A nanobody against cytochrome b-c1 complex subunit 7

The surface this nanobody covers is largely helical, with an adjoining loop rich in aromatic side chains. It belongs to cytochrome b-c1 complex subunit 7 of the house dust mite Dermatophagoides pteronyssinus. However plausible they look, all structures and binding effects here are computed, not measured.

Target sequence: MVHLTKTLRFINNPGFRKFYYGLQGYNKYGLYYDDFYDYTDPAHLEAVRRLPPDLYDQHTYRVIRASQLEITKQFLPKEQWPSYEEDMDKGRFLTPYLDEVMKEKKEKEEWVNFLSKD

Starting nanobody: EVQLLESGGGLVQPGGSLRLSCAASGFTFSDYAMSWVRQAPGKGPEWVSGISPRTGRAYYARSVKGRFTISRDNSKNTLYLQMNSLRAEDTAVYYCARVELYRDGSGHYRRKAYRGQGTLVTVSS

Structure prediction before any mutation:
């Protein structure tokens, strides 16, 4: 059966990604995709440490605002919700730094493996 | 283990002042935004104030702006709330809170809030 392959292509197309973004609902709290990172992962923490101060302050503001909205059981006004396109552009603010950290980690592991192998 | 311990509550007259403290342990305090949340008897929780981790930029609910000051001392792992010009409607249990946003293994966002046991503030003549 080839149904799985067709399903994977459907899931990965831009139309489905935009639809799925709307279902998740985190934009109603004014959050971006990269506002959700793993506080326990050293790579994520290092990437966050490298953020320019303005991006870090904007991220922190969005988190605090979202916390307030959740506690008061409110959403932002609909005109203030980030769009899918905005999230794909501005909402990937951590990704370049995380990619850099992960590249460095991979290079270090390859060097260590080379030194310790036959 | 994440632990948050609030202190400094008590009985105070209207117009008076109190300073609340929250001792944090079990996590890198300086990495997290922190907030104060209060809950009056018979009411739902109300967000009071929040503070950013690196810059200390502070945010306030309209009901407390100008009267309360949030601050943090990252070297002491301690969050503070200076409450001035207290009113009867400020009577509540005050909680120190850490908010964490994360994605689970399927990519769905999750929210986790750690709160202490709270400290009671009573404003009464």
């Amino acid at each position: 059966m080839v149904h799985l392959t067709k399903t994977l292509r459907f899931i990965n197309n831009p139309g489905f990604r935009k639809f799925y973004y709307g279902l998740q609902g985190y934009n109603k709290y004014g959050l971006y995709y990269d506002d959700f990172y793993d506080y326990t992962d050293p790579a994520h923490l290092e990437a966050v440490r490298r953020l320019p101060p303005d991006l870090y302050d904007q991220h922190t503001y969005r988190v605090i605002r979202a916390s307030q909205l959740e506690i008061t059981k409110q959403f932002l006004p609909k005109e203030q919700w980030p769009s899918y396109e905005e999230d794909m552009d501005k909402g990937r603010f951590l990704t370049p730094y995380l990619d850099e950290v992960m590249k460095e980690k991979k290079e270090k592991e390859e060097w260590v493996n080379f030194l310790s192998k036959d | 283990e994440v632990q948050l311990l609030e202190s400094g509550g008590g009985l105070v007259q209207p117009g008076g002042s109190l300073r609340l403290s929250c001792a944090a342990s079990g996590f890198t305090f300086s990495d997290y935004a922190m907030s104060w949340v209060r809950q009056a008897p018979g009411k739902g929780p109300e967000w009071v104030s929040g503070i950013s981790p690196r810059t200390g930029r502070a945010y306030y609910a309209r009901s407390v702006k100008g009267r309360f000051t949030i601050s943090r001392d990252n070297s002491k792992n301690t969050l503070y709330l200076q409450m001035n010009s207290l009113r009867a409607e400020d009577t509540a249990v005050y909680y120190c809170a850490r908010v964490e946003l994360y994605r689970d293994g399927s990519g769905h966002y999750r929210r986790k809030a750690y709160r202490g046991q709270g400290t009671l503030v009573t404003v009464s003549s």

Numbering runs sequentially along each chain, not by an antibody scheme. All mutations are in the binder.

The first step is R103Y in CDR3, where the arginine hydrogen-bonds to target Gln24 and lies against Tyr33 and Phe36. Predicted affinity is about unchanged, so the start remains the running best. The pose shifts, and the tyrosine bonds to target Tyr20 and Gln24 while touching Thr5 and Phe36, apparently an even trade.

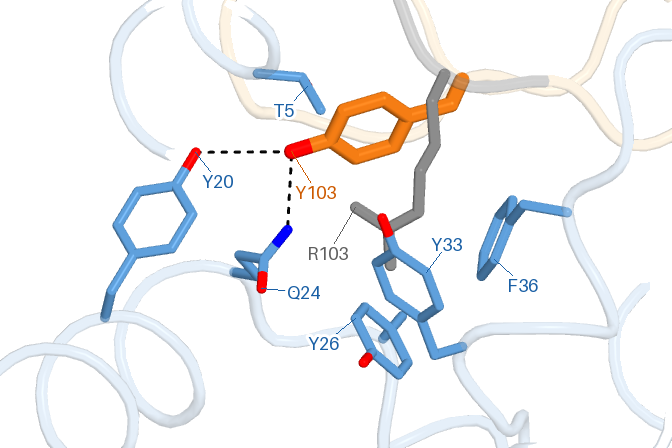
R103Y with target Thr5, Tyr20, Gln24 and Phe36, showing the old side chain in gray, the new in orange and target residues in blue. Each close-up shows one of several predicted models, with close polar atoms joined by dashes; the text follows the consensus of the predictions, so the two can differ.

Step two pairs G107Y with H108M, at CDR3 positions that have no steady target contact. The variant ranks lower and is dropped. Tyr107 hydrogen-bonds to target Gln24 and Tyr26 and meets Tyr33, while Met108 only grazes target Tyr20. These added contacts do not explain the loss, and neither mutation can be singled out.

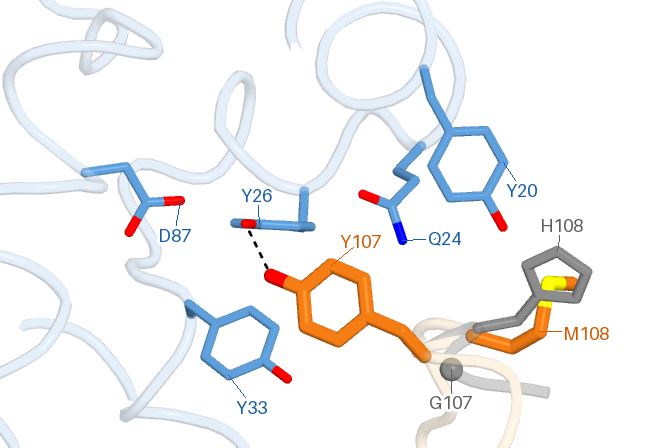
G107Y and H108M with target Tyr20, Gln24, Tyr26 and Tyr33.

Next, I51Y replaces a CDR2 isoleucine that just brushes target Ile64. This design is expected to be a weaker binder and is set aside. The tyrosine makes equally little contact, but elsewhere binder Trp47 loses target Ile71 and binder Pro53 loses target Tyr56. The larger ring may disturb how the loop and framework sit.

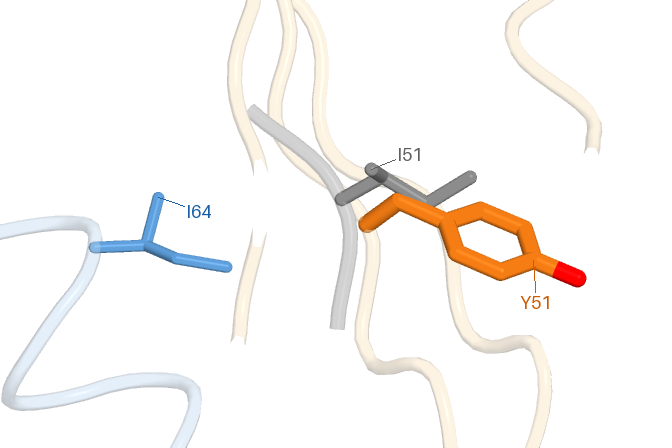
I51Y beside target Ile64.

Y109R changes the CDR3 tyrosine resting on target Tyr26 and Phe36. Predicted affinity decreases, and Tyr109 stays. The arginine keeps both partners and adds hydrogen bonds to target Gln24 and Tyr33. Those bonds may not repay the cost of drawing a charge out of water into an aromatic patch.

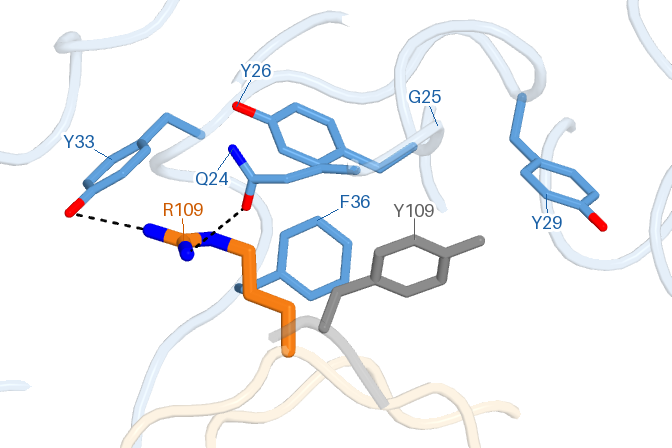
Y109R with target Gln24, Tyr26, Tyr33 and Phe36.

Step five combines T55S in CDR2 with R111T in CDR3. Thr55 touches and hydrogen-bonds to target Asp57, and Arg111 forms a salt bridge with target Glu70. The pair ranks higher and becomes the running best. Ser55 keeps the bond to Asp57, while Thr111 hydrogen-bonds to Glu70 and settles against target Ala66. A compact side chain may suit this helix better than a long, flexible one, though the two mutations share the credit.

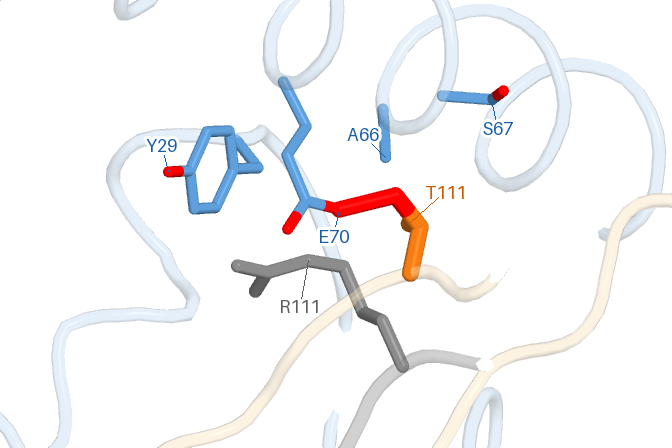
R111T with target Tyr29, Ala66, Ser67 and Glu70.

L101S then alters a CDR3 leucine lying among target Leu31, Asp35, Phe36 and Val63. By the model, binding is about as likely as before, and the leucine is retained. Serine still touches Phe36 and Val63 and hydrogen-bonds to the Asp35 backbone, while its own backbone bonds to target Tyr39. Polar contacts perhaps offset the lost hydrophobic surface.

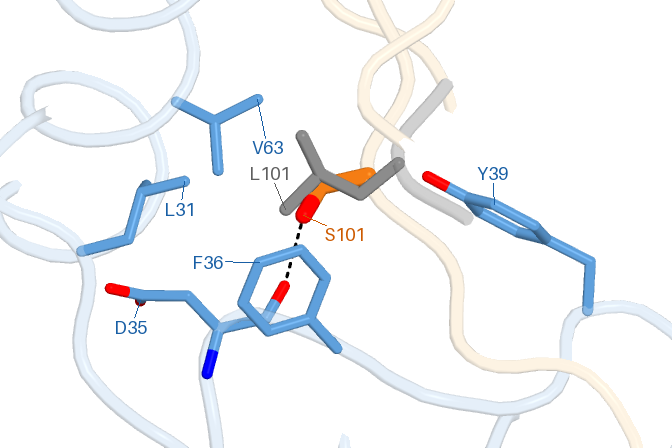
L101S with target Leu31, Asp35, Phe36, Tyr39 and Val63.

Step seven makes G107Q and R110K in CDR3. The glycine has no stable partner, and the arginine only skims target Phe36. The ranking hardly moves, so neither is kept. Gln107 grazes target Tyr20 and Gln24, and Lys110 is as marginal as the arginine, suggesting that both contribute little.

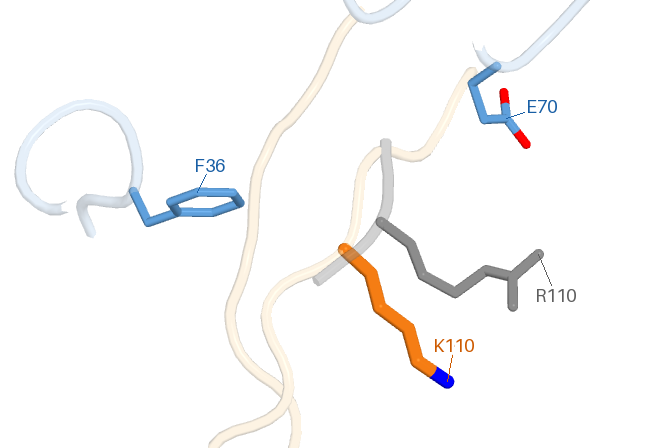
R110K with target Phe36 and Glu70.

T111V revisits the threonine that touches target Ala66 and hydrogen-bonds to Glu70. Predicted affinity increases slightly, and the mutation joins the running best. Valine, similar in shape but with a methyl for the hydroxyl, gives up the bond and fits against target Tyr29, Ala66 and Glu70. Nonpolar packing seems worth a little more here than the polar link.

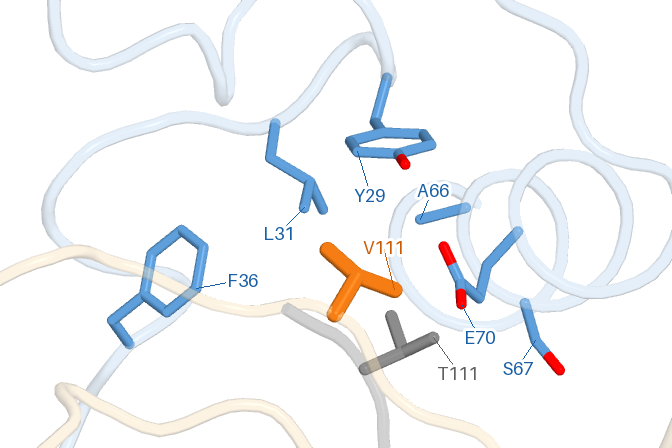
T111V with target Tyr29, Ala66 and Glu70.

Y109P replaces a ring that now contacts target Gln24, Tyr26, Tyr33 and Phe36. The design ranks about level, and the tyrosine remains. Proline holds all of these but Tyr33, so a smaller uncharged ring may cover the patch adequately.

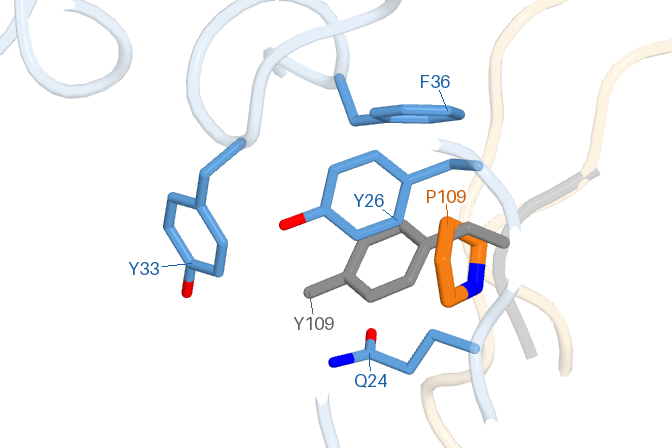
Y109P with target Gln24, Tyr26, Tyr33 and Phe36.

Step ten applies Y109P to the same tyrosine together with L101V, whose leucine currently meets target Leu31, Asp35 and Phe36. Expected binding strength is much the same, leaving the running best in place. Val101 touches target Leu31, Phe36 and Val63, and Pro109 touches target Tyr26 and Phe36. The smaller residues appear to preserve enough hydrophobic contact.

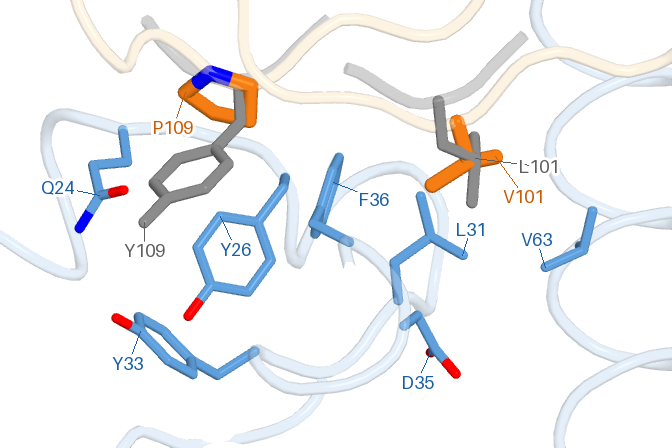
L101V and Y109P with target Tyr26, Leu31, Phe36 and Val63.

A113F enlarges a CDR3 alanine that sits against target Ile71. Predicted affinity holds about steady, and the mutation is not carried forward. Phenylalanine reaches target Ser67 as well as Ile71. Binder Trp47 regains Ile71, but binder Val37 and Pro45 lose it, so the ring seems mostly to redistribute the packing.

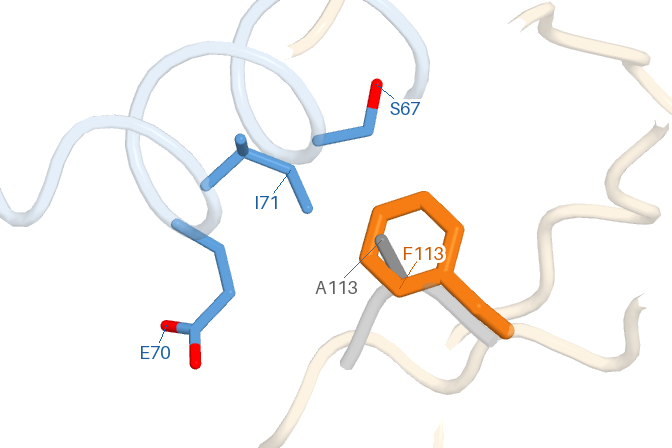
A113F with target Ser67, Glu70 and Ile71.

Step twelve joins A33R in CDR1 with Y109L. Ala33 contacts target Ile64, and Tyr109 covers target Gln24, Tyr26, Tyr33 and Phe36. By the model, this variant is far less likely to bind, and it is discarded. No reliable binding geometry emerges, so there are no contacts to interpret. A long, charged arginine could be hard to fit beside Ile64, but the leucine's part cannot be separated out.

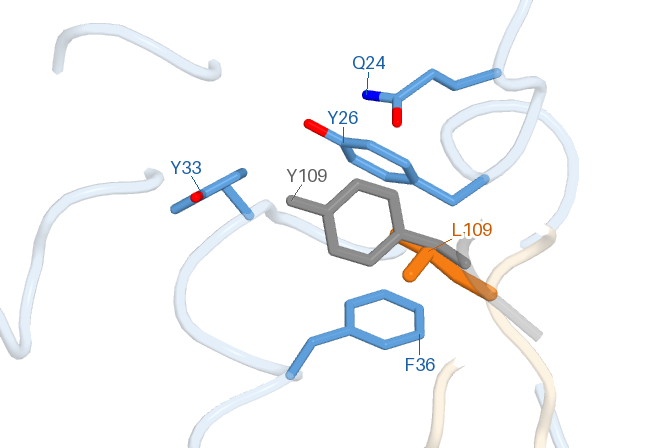
Y109L with target Gln24, Tyr26, Tyr33 and Phe36.

A33V changes that same alanine against target Ile64, this time alone. The result is expected to be a stronger binder and becomes the running best. Valine keeps Ile64 and also reaches target Thr60 and Val63. Its branched, nonpolar side chain probably fills space along the helix that alanine leaves open.

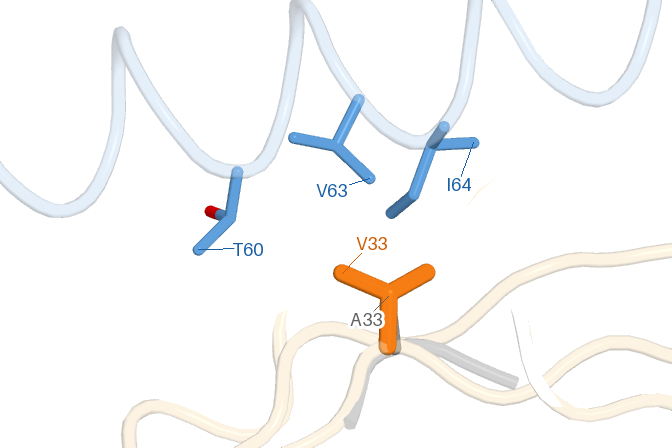
A33V with target Thr60, Val63 and Ile64.

Step fourteen combines L101S and R103D. Leu101 lies against target Leu31, Asp35, Phe36 and Val63, while Arg103 now has no persistent contact. The design ranks lower and is not kept. Ser101 retains only Phe36, Asp103 finds no steady partner, and binder Tyr109 loses target Tyr26. Serine lacks the hydrogen bonds it made in step six, which may leave the lost packing uncompensated. Since L101S alone was neutral there, the aspartate or the changed background may be involved.

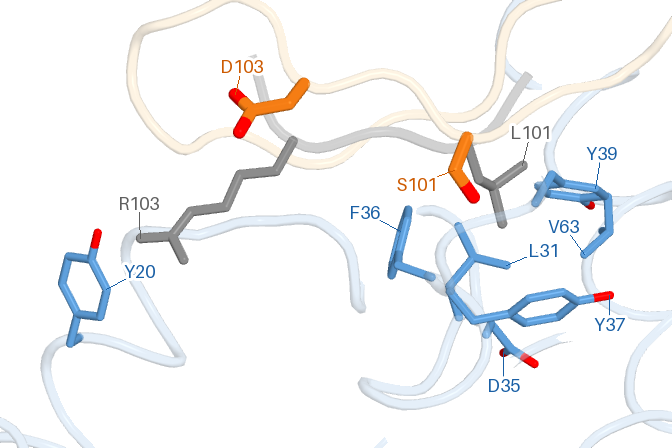
L101S and R103D with target Leu31, Asp35, Phe36 and Val63.

The overall best is the design from step thirteen, carrying A33V, T55S and R111V. It ranks far higher than the start, and its interface is predicted with confidence.

Final nanobody: EVQLLESGGGLVQPGGSLRLSCAASGFTFSDYVMSWVRQAPGKGPEWVSGISPRSGRAYYARSVKGRFTISRDNSKNTLYLQMNSLRAEDTAVYYCARVELYRDGSGHYRVKAYRGQGTLVTVSS

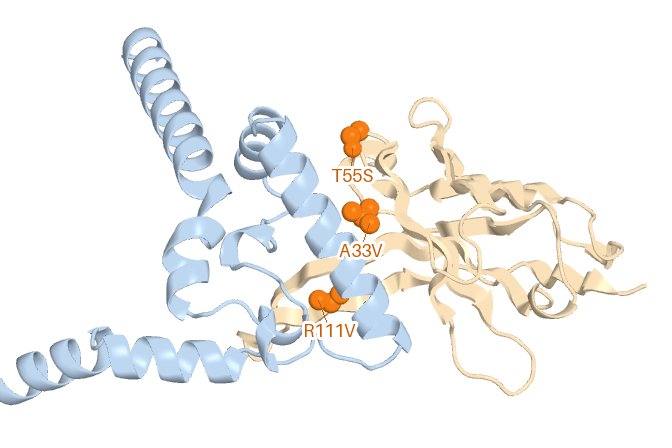
The final complex, with the target in pale blue, the binder in pale orange and side chains that differ from the start as orange spheres.

For this target, the predictions favor compact, nonpolar side chains along the helical stretch from Tyr56 to Ile71. The clearest case is binder Val33 against target Thr60, Val63 and Ile64, with a slight preference for valine over threonine at binder position 111, beside target Ala66. Binder Val37, Pro45, Trp47 and Ala113 surround target Ile71, and binder Tyr59 covers target Tyr61 and Ile64. Target Asp57 takes polar partners, with a hydrogen bond from binder Ser55 and a salt bridge from binder Arg57.

Around target Phe36, binder Leu101 and Tyr109 carry the contact, and the predictions tolerate smaller uncharged residues such as Val101 and Pro109. They disfavor arginine at binder position 109 and tyrosine at 51, along with the pairs G107Y with H108M, L101S with R103D and especially A33R with Y109L. On this surface, snug nonpolar fit is a better guide to predicted affinity than added hydrogen bonds.